# Shaping a minibinder for an archaeal Toprim domain protein

The target is a Toprim domain-containing protein from Archaea. The site is mostly helical, with hydrophobic side chains bordered by charged ones. The starting binder has 84 residues in four helices.

Target sequence: MPKHREKSSNNKVKKLSTRLREKEEKILKILEQLAQEATKGTPIIVEGKKDVETLKRLSIEGNIVQAKAGGKSFLDALSEAEKFEKEEVILLLDFDRRGRELMKRLKQSLEKAKIKPNITFWRELRSIIGKEVKDVEGLASYMETLKRRINNS

Starting binder: MKKLKEELLEKILKEMLKAFKEGIEDGYKLSLELALFPLRKEFKKLFGKEDFEEFKRAIENGHFKNEEDLREFIEKKVEKLKKK

Predicted structure:
Amino acid sequence: MPKHREKSSNNKVKKLSTRLREKEEKILKILEQLAQEATKGTPIIVEGKKDVETLKRLSIEGNIVQAKAGGKSFLDALSEAEKFEKEEVILLLDFDRRGRELMKRLKQSLEKAKIKPNITFWRELRSIIGKEVKDVEGLASYMETLKRRINNS
Amino acid sequence: MKKLKEELLEKILKEMLKAFKEGIEDGYKLSLELALFPLRKEFKKLFGKEDFEEFKRAIENGHFKNEEDLREFIEKKVEKLKKK
Repeated sequence: MPKHREKSSNNKVKKLSTRLREKEEKILKILEQLAQEATKGTPIIVEGKKDVETLKRLSIEGNIVQAKAGGKSFLDALSEAEKFEKEEVILLLDFDRRGRELMKRLKQSLEKAKIKPNITFWRELRSIIGKEVKDVEGLASYMETLKRRINNS
Repeated sequence: MKKLKEELLEKILKEMLKAFKEGIEDGYKLSLELALFPLRKEFKKLFGKEDFEEFKRAIENGHFKNEEDLREFIEKKVEKLKKK
């Protein structure tokens, strides 16, 4: 086997490992901050049950509202979130084009109701992983894959 | 009192009818729901909780296909108020 290929491959592993670790650290910091807000009782609107289960796998629990729970409308979801009587509501919908449109429209509706929408976590996560992860449901598996790649690099 | 109710009615009609312009791409249901959310208290103040829930269900069931459907629903509720 050519020594050049092994040397080149070894260099890639070191550079890749550094980039992957930095990416993991950024995501974990965002998730930690999200968990802190959840502990304060700030409502988090996600699309469905699997998103809630994924957040739980990521150690994020609290007042999580499902926008698409059995016959529930977005009006119901927003009303449910409002009943927690917090200054703001965290929106954490899908990261794709449809999710972006929904984020914008829910944000506008909350603003008209004089409730502060918080899209910061959604925006930050989407900027880092939006090409690879379409929704919150996929985030936990993505983190496990990322950890494996770091350990194998 | 009567002037306040007319102001609430105008606001409700204006904002709900705008939802049809915003809803063409994804249907009207979502746009009507999101328009109603910030108007919940004003709607209940004017028409009461029972009529609010009826209106909400009509939106959720897709009953309003155009502006005229919405106007007709609201006009019926206004007539109900005038008879009290």

Nothing here is measured: all structures and effects on binding are a model's predictions. Each mutant is made from the best design so far and compared with it. Changed residues always belong to the binder.

## Helix 1 and the middle of helix 2

Problem: Leu13, in helix 1, has no steady contact with the target. Is L13K a good or bad idea for binding?

Solution: A bad idea; predicted binding drops. Lys13 makes no steady contact either, so the interface offers no explanation. The leucine may support the binder's own fold.

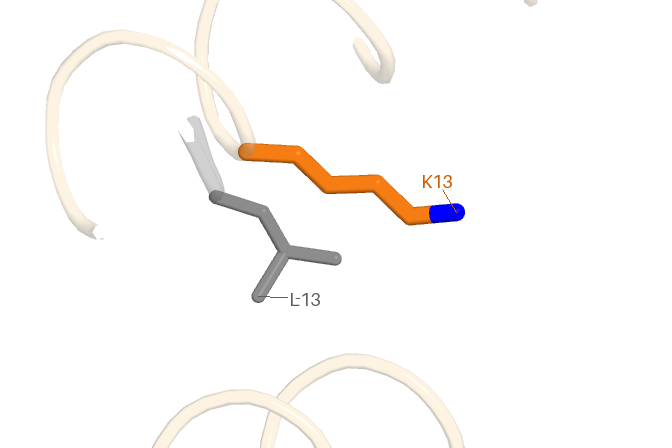
L13K, with no target residue near enough to draw; close-ups show old side chains in gray, new ones in orange and target residues in blue. These views use one predicted model apiece and draw its polar contacts as dashes; a bond that most other predictions lack is treated as absent in the text.

Problem: Glu22, in helix 1, grazes target Arg105. Leu34, in helix 2, rests against target Arg105, Leu106 and Ser109, and its backbone hydrogen-bonds to Ser109. What consequence does E22K/L34A have?

Solution: Predicted binding becomes far weaker, and the binder cannot be placed reliably. Alanine may leave a hydrophobic gap, or lysine may repel Arg105.

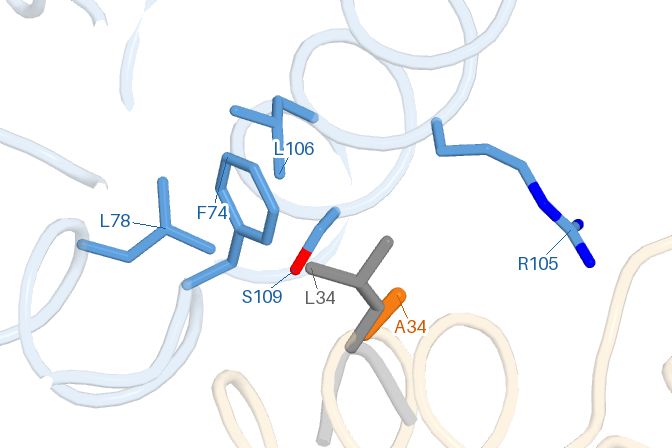
L34A with target Phe74, Leu78, Arg105, Leu106 and Ser109.

Problem: Lys56, in helix 3, lies against target Leu75 and forms a salt bridge with Asp76. With Leu34's contacts as before, does L34A/K56R bind more tightly than the best design so far?

Solution: No, far less tightly in the model, again without a dependable pose. Arginine keeps the positive charge, so suspicion falls on the recurring L34A, though it is not tested alone.

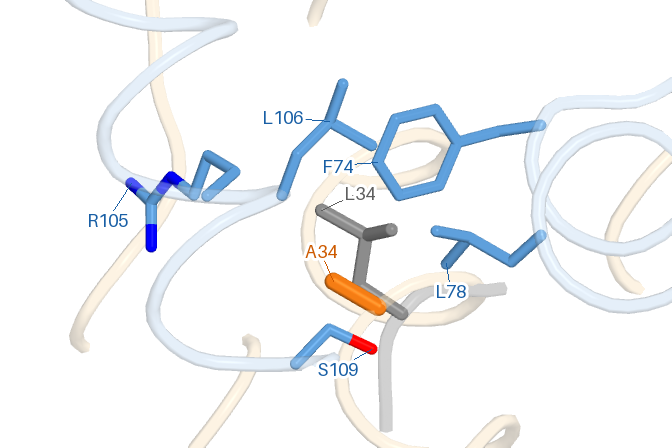
L34A amid target Phe74, Leu78, Arg105, Leu106 and Ser109.

Problem: Leu30, in helix 2, touches target Phe74. Does the L30I mutant show enhanced affinity?

Solution: Yes, predicted affinity is enhanced, and L30I is carried forward. Ile30 reaches both Phe74 and Leu102 on the target, suggesting that its branching suits this hydrophobic patch. Binder Glu15 gains a salt bridge to target Lys112, and binder Ile24 meets target Arg105. Binder Asp26, Glu33 and Phe37 lose contact with target Arg105, Leu75 and Leu110, respectively.

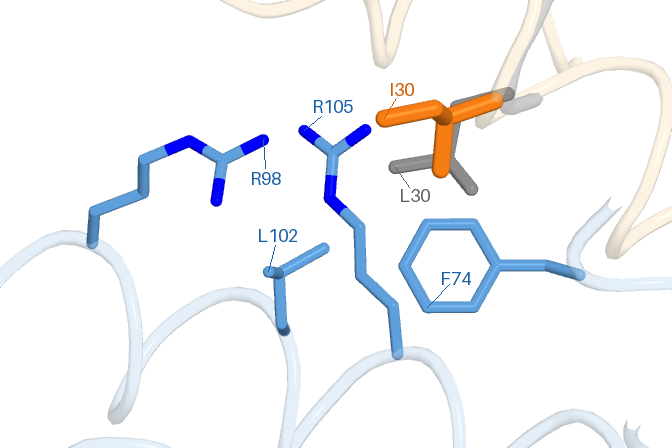
L30I with target Phe74, Arg98, Leu102 and Arg105.

## The charged edge and the hydrophobic center

Problem: In helix 1, Ile24 leans on target Arg105, and Asp26 now forms a salt bridge with target Arg98. Would I24E/D26Y tighten or loosen the grip?

Solution: Likely neither, the model says, so the mutant is set aside. Glu24 has no steady partner, while Tyr26 lies against target Glu101. Binder Lys41 gains a salt bridge to target Glu82, and binder Phe52 meets target Leu75. Gains and losses may cancel.

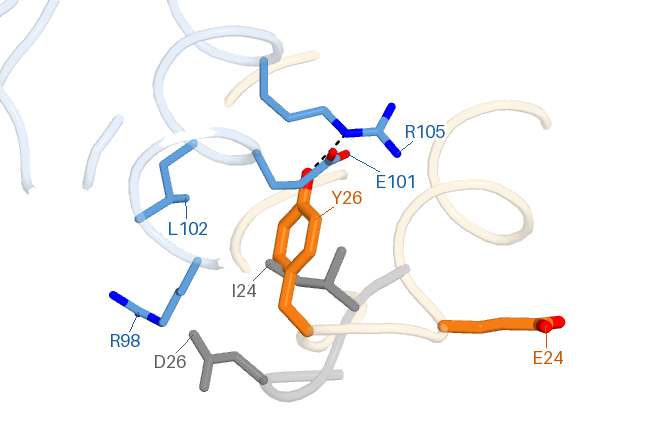
I24E/D26Y with target Arg98, Glu101, Leu102 and Arg105.

Problem: In helix 2, Leu34 sits against target Arg105, Leu106 and Ser109, and Leu36 against target Leu75. What is the binding verdict on L34W/L36E?

Solution: Unfavorable: much weaker predicted binding, with no trustworthy placement. Tryptophan may be too bulky, and glutamate puts a charge beside a hydrophobic partner. Either could be responsible.

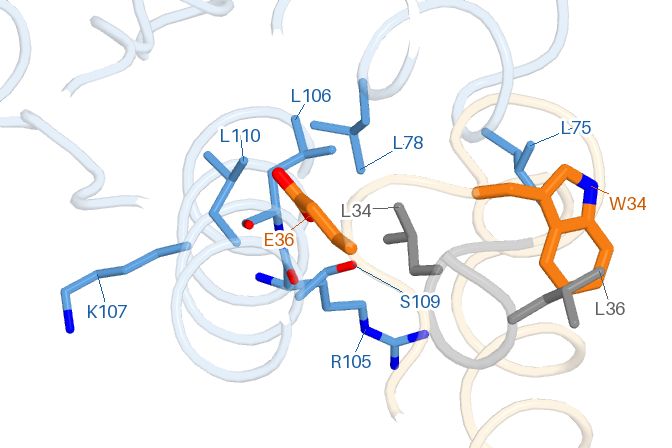
L34W/L36E laid onto the earlier pose, with target residues including Leu75, Arg105, Leu106 and Ser109.

Problem: Phe37, in helix 2, nestles among target Leu78, Ser79, Glu82, Ala113 and Ile115. Is F37N a good or bad idea?

Solution: A bad idea; predicted binding falls steeply and the pose becomes uncertain. Small, polar asparagine probably cannot fill the largely hydrophobic space that the ring occupies.

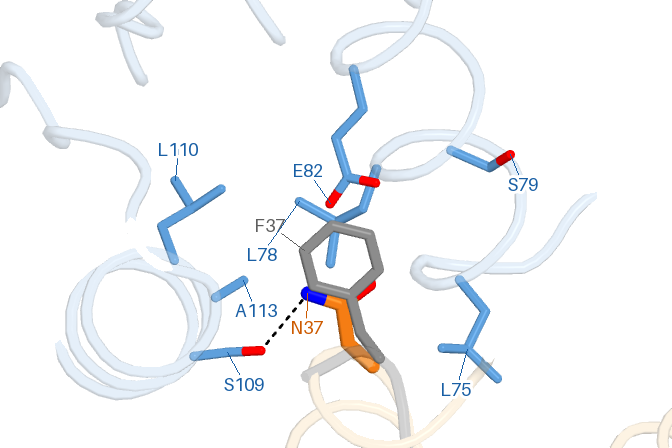
F37N with target residues including Leu78, Ser79, Glu82 and Ala113.

Problem: Lys5, in a loop, has no steady target contact, while Asp26 pairs with target Arg98. What does K5N/D26T do to binding?

Solution: Predicted binding becomes stronger, and both changes are kept. Asn5 has no steady partner, and Thr26 settles against target Glu101 and Arg105. Binder Ile24 and Ile30 release target Arg105 and Leu102, respectively. A compact, neutral residue may suit this mix of charges better than aspartate or tyrosine, but neither change is isolated.

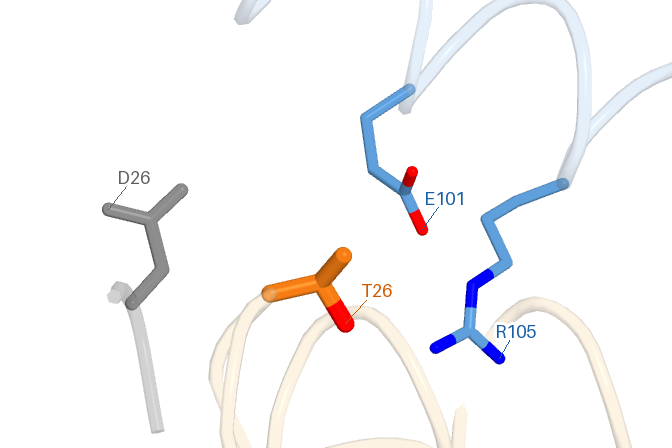
D26T with target Glu101 and Arg105, the old binder laid onto the new pose.

Problem: Glu25, in helix 1, just brushes target Glu101, and Lys49, in helix 3, has no steady target contact. Does E25K/K49E bind more tightly?

Solution: Yes, more tightly by prediction, and it becomes the best design so far. Lys25 lies against Glu101, while Glu49 makes no steady contact. Replacing a like charge with an opposite one plausibly helps, although no salt bridge appears and K49E may contribute.

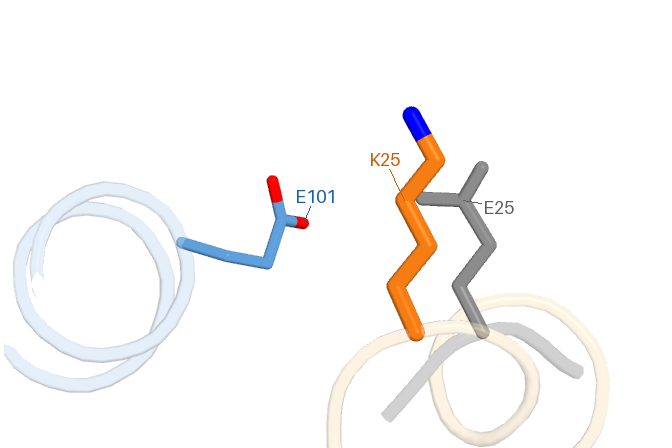
E25K beside target Glu101.

## The Leu75 flank and the supporting helices

Problem: Arg40, in helix 2, rests on target Leu75 and forms a salt bridge with Glu82. Does R40S show enhanced affinity?

Solution: No, predicted affinity is greatly diminished. Ser40 only skims Leu75, and the bridge is gone. Binder Leu34 loses a contact with target Phe74, and binder Glu60 its hydrogen bond to target Ser73. Arginine's length and charge probably both matter.

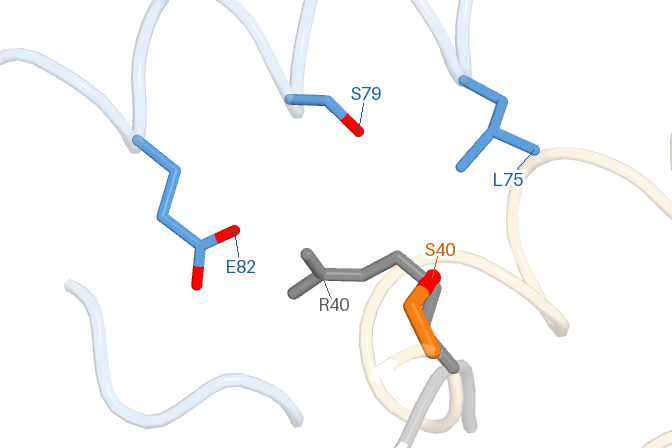
R40S with target Leu75, Ser79 and Glu82.

Problem: Glu72 and Lys77, in helix 4, have no steady target contacts. Would E72K/K77L tighten or loosen the grip?

Solution: Neither, by prediction, and the pair is not kept. Both new residues stay clear of the target, which may explain the indifference. A new salt bridge between binder Glu22 and target Arg105 brings no evident gain.

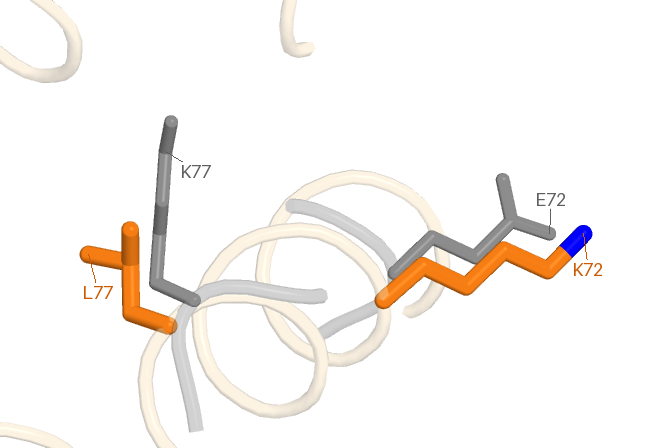
E72K/K77L, with no target residue near enough to draw.

Problem: Neither Leu46, in helix 2, nor Phe52, in helix 3, steadily touches the target. What is the verdict on L46V/F52Y?

Solution: Indifferent: predicted binding is about the same, so neither change stays. Val46 makes no steady contact, Tyr52 grazes target Leu75, and binder Glu33 regains contact with Leu75. These additions seem too marginal to matter.

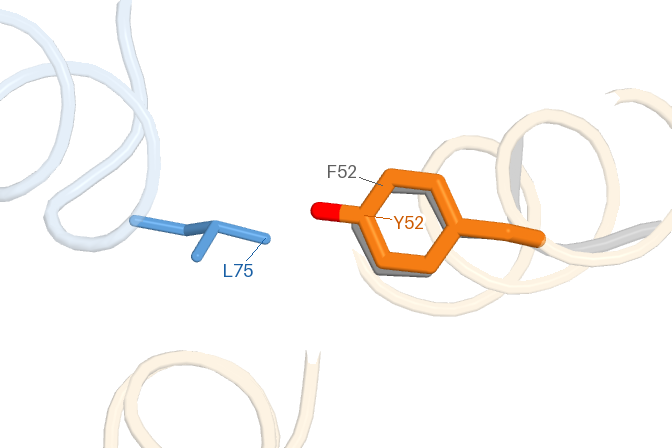
F52Y near target Leu75.

Problem: Phe52 still lacks a steady target partner. Is F52Y alone a good or bad idea?

Solution: Neither, really. Predicted binding holds steady, and Phe52 remains. Tyr52 again brushes target Leu75, while binder Glu33 meets Leu75 and binder Glu22 bridges to target Arg105. The added hydroxyl apparently offers little.

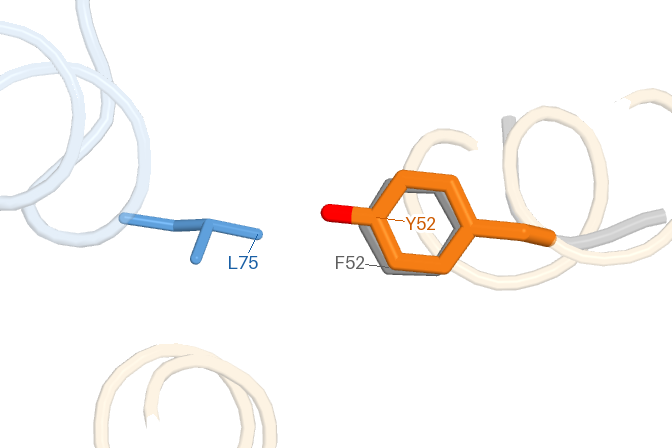
F52Y alone, beside target Leu75.

Problem: In helix 2, Glu33 touches target Ser73 and hydrogen-bonds to the backbone of Phe74, while Leu36 rests on target Leu75. What consequence does E33I/L36K have?

Solution: Predicted binding becomes far weaker, with no reliable pose. Isoleucine's side chain cannot make that hydrogen bond, and lysine, like glutamate earlier, brings a charge toward Leu75. Their effects cannot be separated.

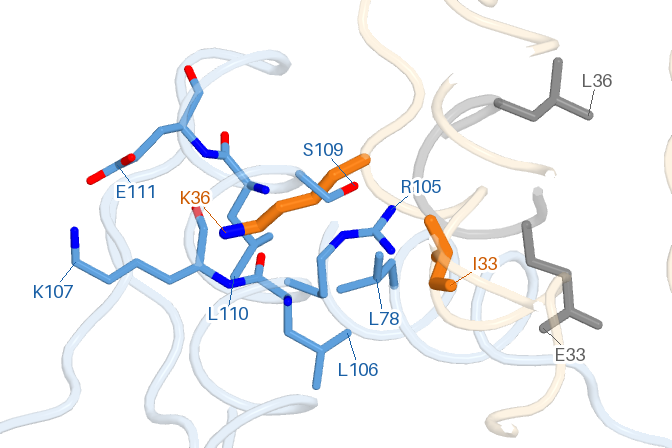
E33I/L36K laid onto the earlier pose, with target residues including Leu78, Arg105, Leu106 and Ser109.

Problem: Leu70, in helix 4, has no steady target contact. Does L70V bind more tightly?

Solution: No, about as tightly in the model, so Leu70 stays. Val70 is also away from the target, and the fold presumably tolerates the smaller hydrophobic residue.

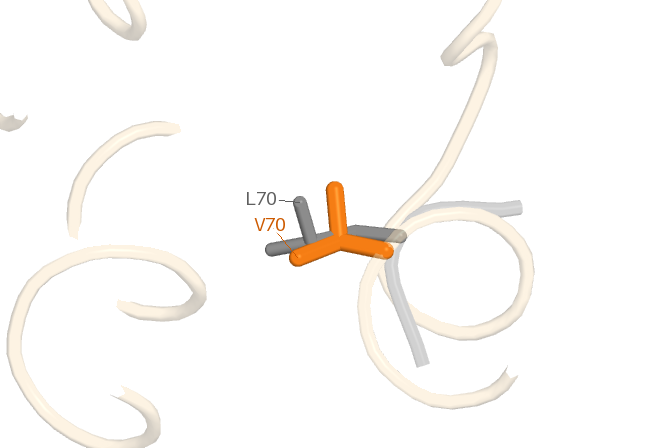
L70V, with no target residue near enough to draw.

Problem: Glu33 touches target Ser73 and bonds to Phe74's backbone. Leu34 contacts target Phe74, Arg105 and Leu106, with a backbone hydrogen bond to Ser109. Does E33I/L34Q show enhanced affinity?

Solution: No, predicted affinity is greatly diminished, and the placement is unreliable. The pair probably sacrifices both a hydrogen bond and hydrophobic packing. Glutamine, like alanine and tryptophan, may lack leucine's fit, though each comes with a second change.

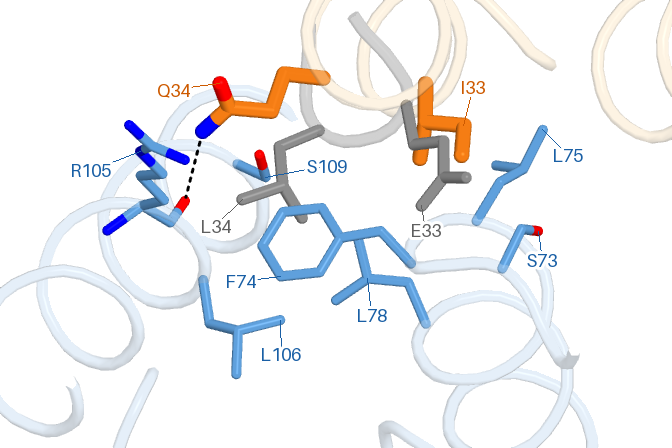
E33I/L34Q with target residues including Ser73, Phe74, Arg105, Leu106 and Ser109.

## The whole interface

The best design overall carries K5N/E25K/D26T/L30I/K49E. It is predicted to bind far better than the start, and its interface is modelled with confidence.

Final binder: MKKLNEELLEKILKEMLKAFKEGIKTGYKISLELALFPLRKEFKKLFGEEDFEEFKRAIENGHFKNEEDLREFIEKKVEKLKKK

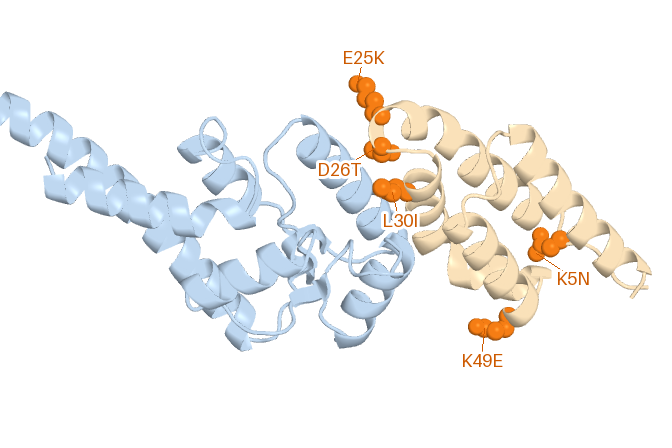
The final complex, with the target pale blue, the binder pale orange and side chains that differ from the start as orange spheres.

## What this target wants

The predictions favor an interface carried by binder helix 2. Single changes support isoleucine at 30 against target Phe74, a large hydrophobic ring at 37 near target Leu78 and Ile115, and a long, positive side chain at 40 reaching target Glu82. Paired changes suggest keeping a hydrogen-bond acceptor at binder position 33 and leucines at 34 and 36.

In helix 1, the predictions favor Lys25 and a small, neutral Thr26 facing target Glu101, though each arrives with another change. The changes tried in helix 4 and at binder positions 46 and 52 make little predicted difference.

The model argues against small polar replacements for binder Phe37 or Arg40 and, less certainly, against resizing Leu34, making it polar or putting a charge at 36. It also disfavors lysine at 13, even though that position makes no steady contact with the target.